The target was aldoketomutase from Advenella, an enzyme better known as glyoxalase I, and the sequence used may represent only one domain of it. The site was a surface of loops and strands bordered by helices, and the binder was a nanobody of 124 residues. All structures and binding effects described here were computed, and none was measured.

Target sequence: MAKIIHVMIRCKDLEASKAFYKTAFGLVPSHELDFPTFTLCYLRGTENDMEIELTYNKDREEPYTHGDGYGHVAVCVDDLEAEHARFTAAGLNPLEIKTFRDGDTVLAQFFFVQDPDGYKIEVLKKWGHYQ

Starting nanobody sequence: QVQLQESGGGLVQTGGSLRLSCKASGRTFDTFRMAWSRQAPGKQREFVASINLNYGYTYYSGSVKGRFTVSRDNAKETVYLQMNDLKPEDSAVYYCAAVALLGDFGGTTEYRYWGRGTQVTVSS

A model of the two together, with the target as the first chain:
Amino acid sequence: MAKIIHVMIRCKDLEASKAFYKTAFGLVPSHELDFPTFTLCYLRGTENDMEIELTYNKDREEPYTHGDGYGHVAVCVDDLEAEHARFTAAGLNPLEIKTFRDGDTVLAQFFFVQDPDGYKIEVLKKWGHYQ
Amino acid sequence: QVQLQESGGGLVQTGGSLRLSCKASGRTFDTFRMAWSRQAPGKQREFVASINLNYGYTYYSGSVKGRFTVSRDNAKETVYLQMNDLKPEDSAVYYCAAVALLGDFGGTTEYRYWGRGTQVTVSS
Repeated sequence: MAKIIHVMIRCKDLEASKAFYKTAFGLVPSHELDFPTFTLCYLRGTENDMEIELTYNKDREEPYTHGDGYGHVAVCVDDLEAEHARFTAAGLNPLEIKTFRDGDTVLAQFFFVQDPDGYKIEVLKKWGHYQ
Repeated sequence: QVQLQESGGGLVQTGGSLRLSCKASGRTFDTFRMAWSRQAPGKQREFVASINLNYGYTYYSGSVKGRFTVSRDNAKETVYLQMNDLKPEDSAVYYCAAVALLGDFGGTTEYRYWGRGTQVTVSS
């Protein structure tokens, strides 16, 4: 039996990313491993044990490329419009809220935001499948 | 769908300064990063500087840090590269790049757009 425990993402600027994930999602450092050429910083919230693993490569000068095969990380929130307003006031530049439908059936409501490296995070209203 | 126009290149003496401009036009709203790269004859293109358009973070290659400054004018969709204390090693064609991230539920695809470049020549 396996348990998903984290998603790893690379960051160009460790302090910028830590600040973003704290402001956006209340994720704070839970563990850090510092090696000669890279640092691993684990970010955790209070809702579960799932973490984001930030990988900071010390020698890298150029920001990362994304390619075409990466998707996104998703979170859910209780009050989507309140979170969108809070993100806007905090300068996080969230995209507009969208509704995903199948005919007349609403499947999801969400918006996207980018972390400092441009990785998109989907913020969904806690509803239906997205709990 | 982003077009980039560089300007400001030219001939300058060692120790001098130049300011490059890059104006972006077209469908620029998905662009999250602008960057400068350069290519000298016989060498591969190398990273110079970048600016994140969402948060304003700037990054520099070690060879230019402290001498070059990247900045932007939010209203004009223009990015600048102020180059101070120029050295002969800085001679190159300087290219502006814009990086856009497009996608929906199917995922995100990165697109890079390049300008035609502007020549900077630093004489001894």

Residues were numbered sequentially along each chain, without an antibody numbering scheme. In the starting model, the binder's CDR2 lay against the target's Lys12, Asp13, Ala16 and Pro116. CDR1 and part of the framework met the target loop around Pro63, while CDR3 followed that loop onward and also reached the target's Phe100 and Phe110. Each step altered the best design so far, termed the reference, and was compared with it.

The first step changed asparagine 54 to tyrosine in CDR2, and in its presence predicted binding appeared diminished. The asparagine had formed a hydrogen bond with the target's Gln114 and, through its backbone, another with Asn93. Tyrosine only packed against Gln114, which suggested that a small polar amide suited these partners better than a bulky ring. The starting design remained the reference.

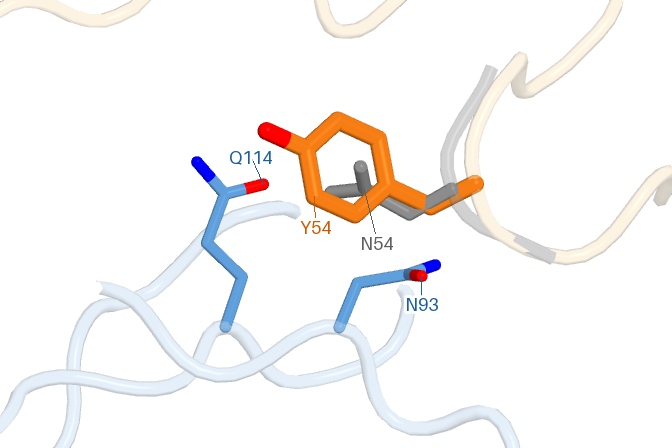
Asparagine 54 to tyrosine beside the target's Asn93 and Gln114, with the old side chain in gray, the new one in orange and target residues in blue. These views use one predicted model apiece and draw its polar contacts as dashes; the text counts only contacts that most of the models share.

Once tyrosine 59 to serine in CDR2 and leucine 102 to aspartate in CDR3 were introduced together, the nanobody was predicted to become a much weaker binder. Tyr59 had packed against the target's Lys12 and Asp13 and hydrogen bonded to the latter, whereas the short serine touched only Pro63. Position 102 made no steady contact in either form. The lost reach of the tyrosine was a plausible cause, although the pairing prevented a firm attribution. Neither substitution was kept.

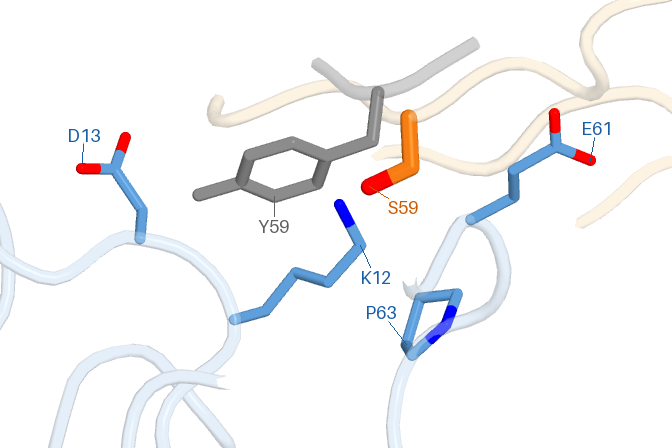
Tyrosine 59 to serine, with the target's Lys12, Asp13, Glu61 and Pro63.

Carrying asparagine 54 to proline and phenylalanine 105 to tyrosine, the binder formed a predicted interaction far weaker than that of the reference. No reliable pose emerged, and the pair was discarded. Proline lacks both the side-chain amide and the backbone NH of asparagine, while tyrosine added a hydroxyl to a CDR3 ring that had rested on the target's nonpolar Phe100 and Phe110. Either could have been responsible.

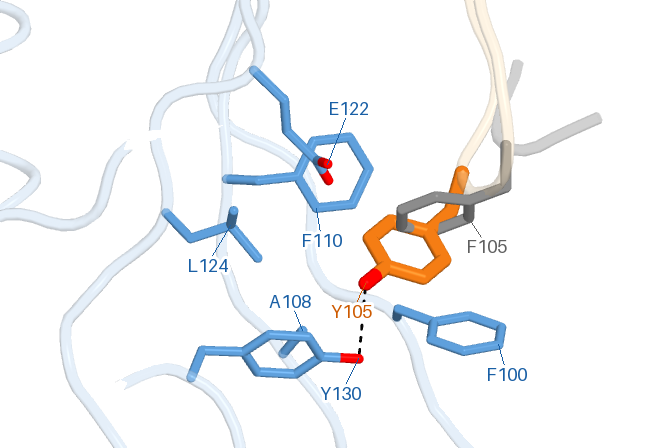
Phenylalanine 105 to tyrosine, with the target's Phe100, Ala108, Phe110, Glu122, Leu124 and Tyr130.

In the presence of tyrosine 59 to leucine alone, predicted binding appeared greatly diminished. The binder could not be placed with confidence, and the substitution was dropped. Leucine is hydrophobic but has neither a flat ring nor a hydroxyl, so greasy bulk was apparently not enough beside the target's charged Lys12 and Asp13.

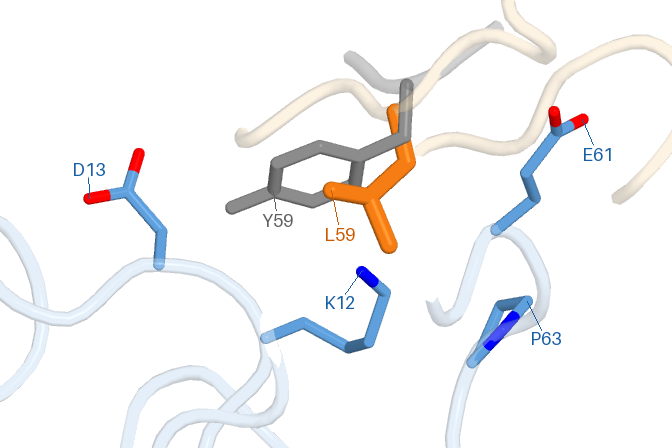
Tyrosine 59 to leucine, with the target's Lys12, Asp13, Glu61 and Pro63.

With tyrosine 57 changed to glutamate in CDR2, the nanobody was expected to be a far weaker binder. The tyrosine had lain against the target's Ala16 and Pro116, and the variant had no dependable pose. A carboxylate was probably a poor match for this nonpolar patch, especially with the target's Asp13 nearby. The tyrosine stayed.

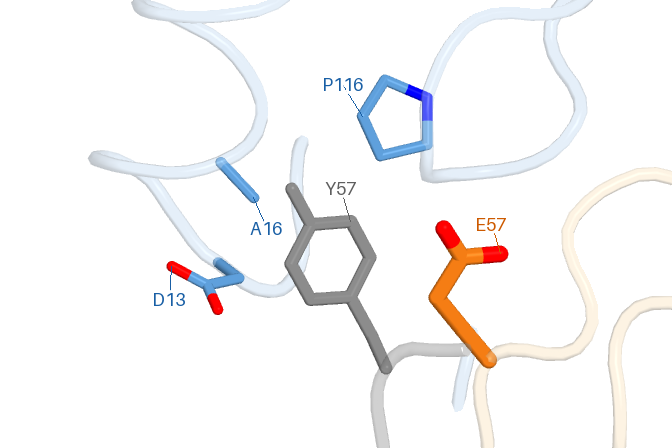
Tyrosine 57 to glutamate, with the target's Asp13, Ala16 and Pro116.

Carrying tyrosine 59 to lysine, the binder had a computed interaction much weaker than that of the reference. Lysine could in principle have paired with the target's Asp13, but it would also have approached the like charge of Lys12, and no trustworthy pose was found. It was set aside. Together with serine and leucine, it suggested that the position needed tyrosine's combination of a ring and a polar tip.

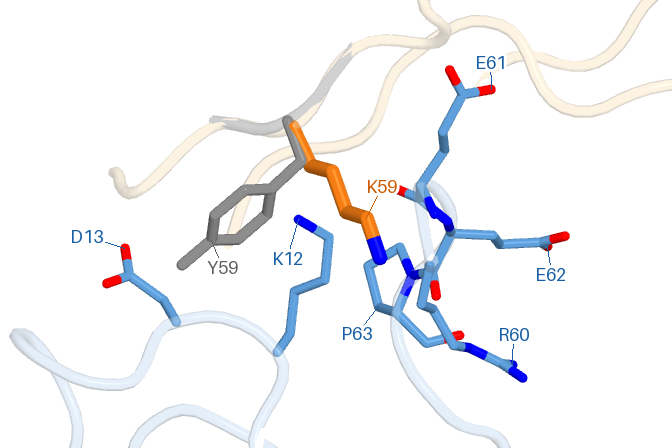
Tyrosine 59 to lysine, laid onto the earlier design's pose, with the target's Lys12, Asp13, Arg60, Glu61, Glu62 and Pro63.

In the presence of threonine 108 to tryptophan in CDR3, predicted binding appeared enhanced. Threonine had engaged the target only through a hydrogen bond between its backbone and that of Tyr70. That bond disappeared, but the indole packed against the target's Leu95, Phe112 and Lys120. The gain probably came from a side chain now making use of this surface, where a broad ring could cover both hydrophobic residues and the carbon chain of the lysine. This variant became the reference.

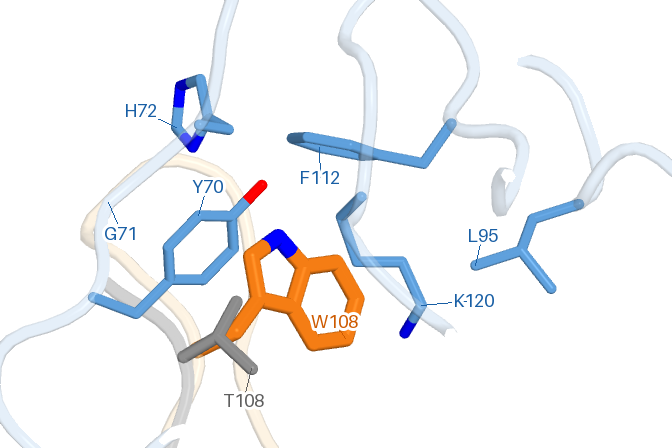
Threonine 108 to tryptophan, with the target's Tyr70, Gly71, His72, Leu95, Phe112 and Lys120.

Once phenylalanine 32 to tryptophan was introduced in CDR1, the nanobody was predicted to be neither an appreciably tighter nor a weaker binder. In the reference, Phe32 touched the target's Gly118, and the larger ring extended to Gln114 and Asp117. Meanwhile the binder's Tyr59 lost its hydrogen bond to Asp13 and replaced Ser50 against the target's Pro63. These gains and losses may have cancelled, and phenylalanine was retained.

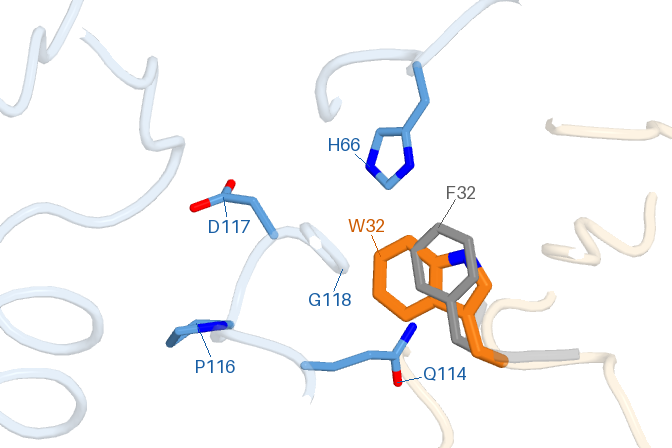
Phenylalanine 32 to tryptophan, with the target's His66, Gln114, Pro116, Asp117 and Gly118.

Carrying tyrosine 57 to phenylalanine and, in CDR3, arginine 112 to lysine, the binder formed a modelled interaction far weaker than that of the reference. Phenylalanine preserved the packing on the target's Ala16 and Pro116, and position 112 merely exchanged a glancing contact with Thr65 for one with Glu62. Among several shifts elsewhere, the binder's Tyr59 lost its bond to Asp13 and Trp108 left Leu95. The contacts did not readily explain so large a decline from two conservative substitutions, and both were rejected.

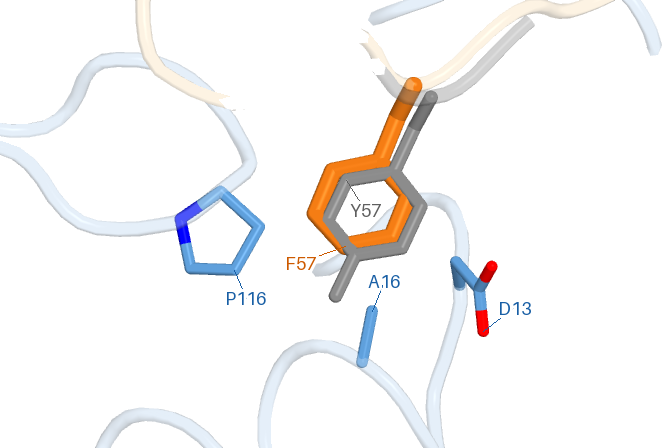
Tyrosine 57 to phenylalanine, with the target's Asp13, Ala16 and Pro116.

In the presence of tryptophan 108 to phenylalanine and arginine 112 to asparagine, predicted binding appeared diminished. The smaller ring still met the target's Phe112 and Lys120 but no longer reached Leu95, and the binder's Phe105 lost contact with the target's Phe110. Asn112 gave up the arginine's faint touch on Thr65. Reduced packing may have contributed, but the two substitutions could not be separated, and the reference was unchanged.

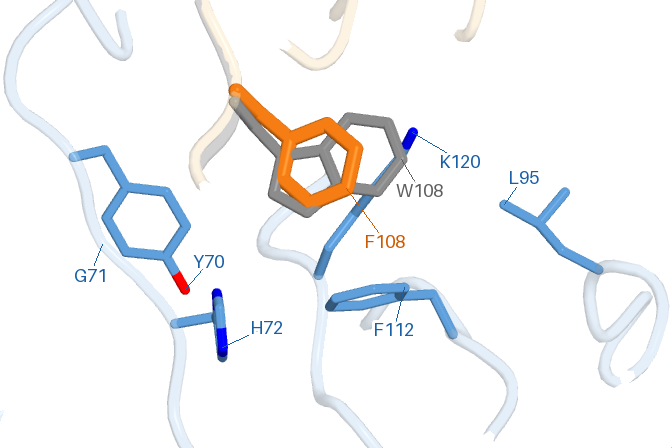
Tryptophan 108 to phenylalanine, with the target's Tyr70, Gly71, His72, Leu95, Phe112 and Lys120.

Once tryptophan 108 to aspartate was introduced, the nanobody was expected to bind about as tightly as before. Aspartate abandoned the target's Leu95 and Phe112 but stayed against Lys120 and formed a salt bridge with it. Charge pairing therefore seemed able to stand in for broad packing, so the position did not strictly require a large hydrophobic residue. With no clear advantage to aspartate, tryptophan was kept.

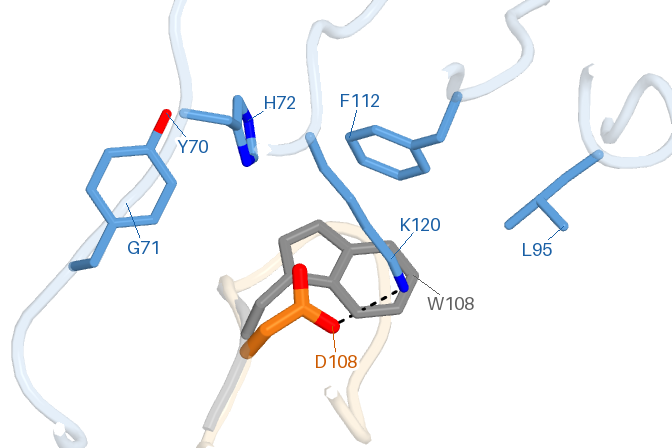
Tryptophan 108 to aspartate, with the target's Tyr70, Gly71, His72, Leu95, Phe112 and Lys120.

Carrying tyrosine 57 to glycine, the binder had a predicted interaction much weaker than that of the reference. Without a side chain, the position no longer held the target's Ala16 and Pro116. The binder's Ser50 also left Pro63, Tyr59 lost its bond to Asp13, and Trp108 left Leu95, suggesting that the tyrosine helped to seat the wider interface. Glycine was not adopted.

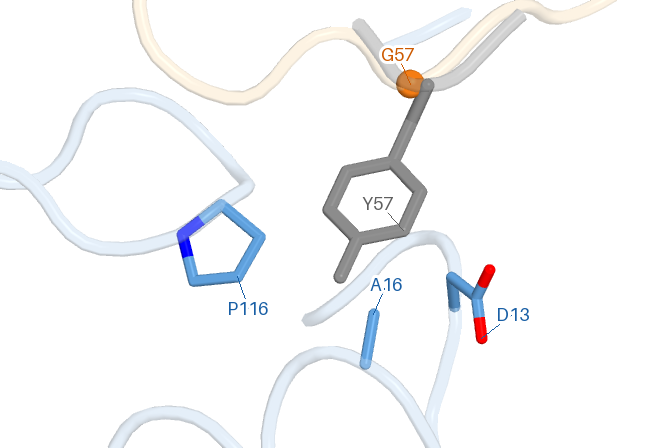
Tyrosine 57 to glycine, with the target's Asp13, Ala16 and Pro116.

In the presence of arginine 33 to proline in CDR1, computed binding appeared greatly diminished. In the reference, the arginine packed on the target's Pro63 and hydrogen bonded to the backbones of Tyr64 and Asp117, linking two loops. Proline could offer neither that reach nor those hydrogen-bond donors, and may also have distorted the binder's backbone. The variant had no convincing pose and was discarded.

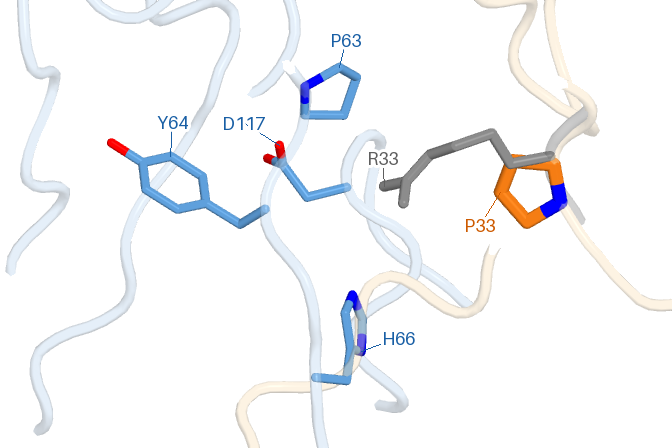
Arginine 33 to proline, laid onto the earlier design's pose, with the target's Pro63, Tyr64, His66 and Asp117.

Once threonine 31 to isoleucine in CDR1 and tyrosine 111 to arginine in CDR3 were introduced, the nanobody was predicted to become a tighter binder. Neither position made steady contact with the target before or after, although the binder's Glu110 gained a hydrogen bond to the backbone of the target's Gly67. An indirect effect on loop conformation was possible, but the contacts left the gain largely unexplained, and neither substitution could be credited alone. Both were carried into the new reference.

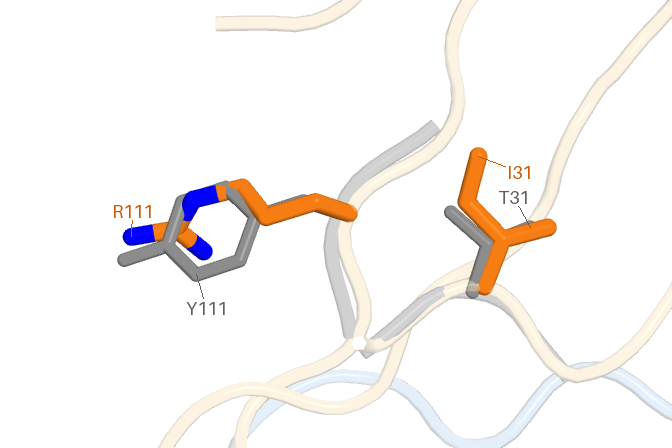
Threonine 31 to isoleucine and tyrosine 111 to arginine, with no target residue close enough to be drawn.

Carrying phenylalanine 105 to glutamine and glutamate 110 to threonine, both in CDR3, the binder formed a predicted interaction far weaker than that of the reference. Glutamine kept none of the ring's contacts with the target's Phe100, Phe110 and Glu122. Threonine still touched the target's His66 and bonded to Gly67, but lost the packing on Thr65 and Gly67 and the hydrogen bond to the His66 backbone. Lost aromatic packing and a shorter reach along the loop could both have mattered, and the pair was dropped.

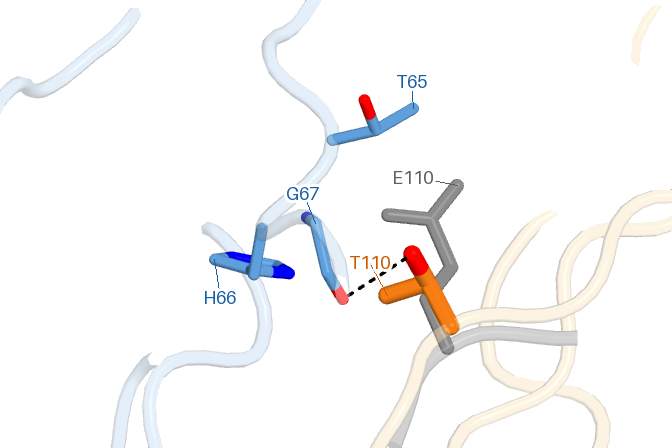
Glutamate 110 to threonine, with the target's Thr65, His66 and Gly67.

When tyrosine 57 to glycine was introduced into this newer reference, predicted binding appeared diminished, though less severely than before. Packing on the target's Ala16 and Pro116 again vanished. The binder's Tyr59 lost its bond to Asp13 and Glu110 lost one to Gly67, while Tyr55 gained contact with Asp115. The tyrosine thus seemed to matter in both backgrounds, and it was retained.

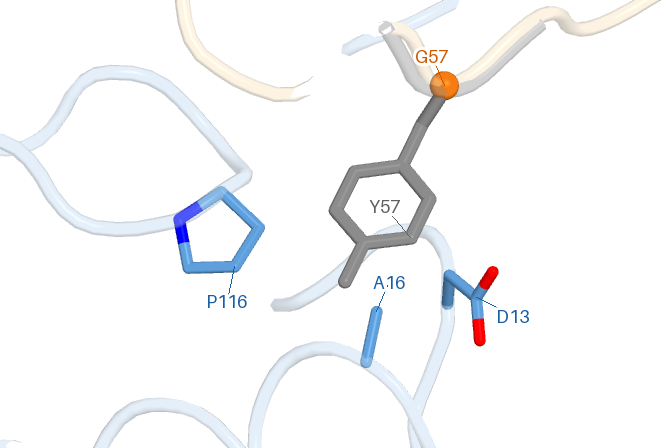
Tyrosine 57 to glycine in the newer reference, with the target's Asp13, Ala16 and Pro116.

The best design overall combined threonine 31 to isoleucine, threonine 108 to tryptophan and tyrosine 111 to arginine. It was predicted to bind far better than the starting nanobody, and its interface was modelled with confidence.

Final nanobody sequence: QVQLQESGGGLVQTGGSLRLSCKASGRTFDIFRMAWSRQAPGKQREFVASINLNYGYTYYSGSVKGRFTVSRDNAKETVYLQMNDLKPEDSAVYYCAAVALLGDFGGWTERRYWGRGTQVTVSS

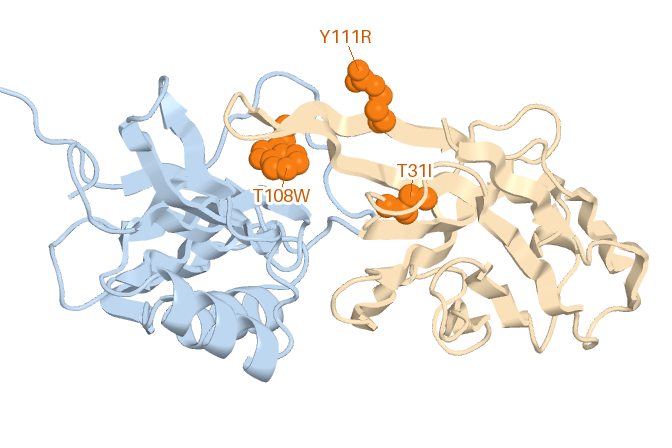
The whole final complex, with the target in pale blue, the binder in pale orange and side chains that differ from the start as orange spheres.

Taken together, the predictions favored a CDR2 with tyrosine at 57 over the target's Ala16 and Pro116, tyrosine at 59 against Lys12 and Asp13, and asparagine at 54 bonding to Asn93 and Gln114. In CDR1 they favored arginine at 33, reaching the target's backbone, and accepted either phenylalanine or tryptophan at 32. The binder's Phe47 and Tyr55 also contributed modelled packing but were never varied.

In CDR3, position 108 was best served by tryptophan spanning the target's Leu95, Phe112 and Lys120, or about equally by aspartate pairing with Lys120. Evidence from paired substitutions alone supported phenylalanine at 105 against the target's aromatic residues, glutamate at 110 along its Thr65 to Gly67 loop, and the binder's Ile31 and Arg111 outside the contact surface. The predictions argued against shortening or charging the tyrosines at 57 and 59, replacing Tyr59 with an aliphatic residue, putting a bulky ring at 54, or placing proline at 33.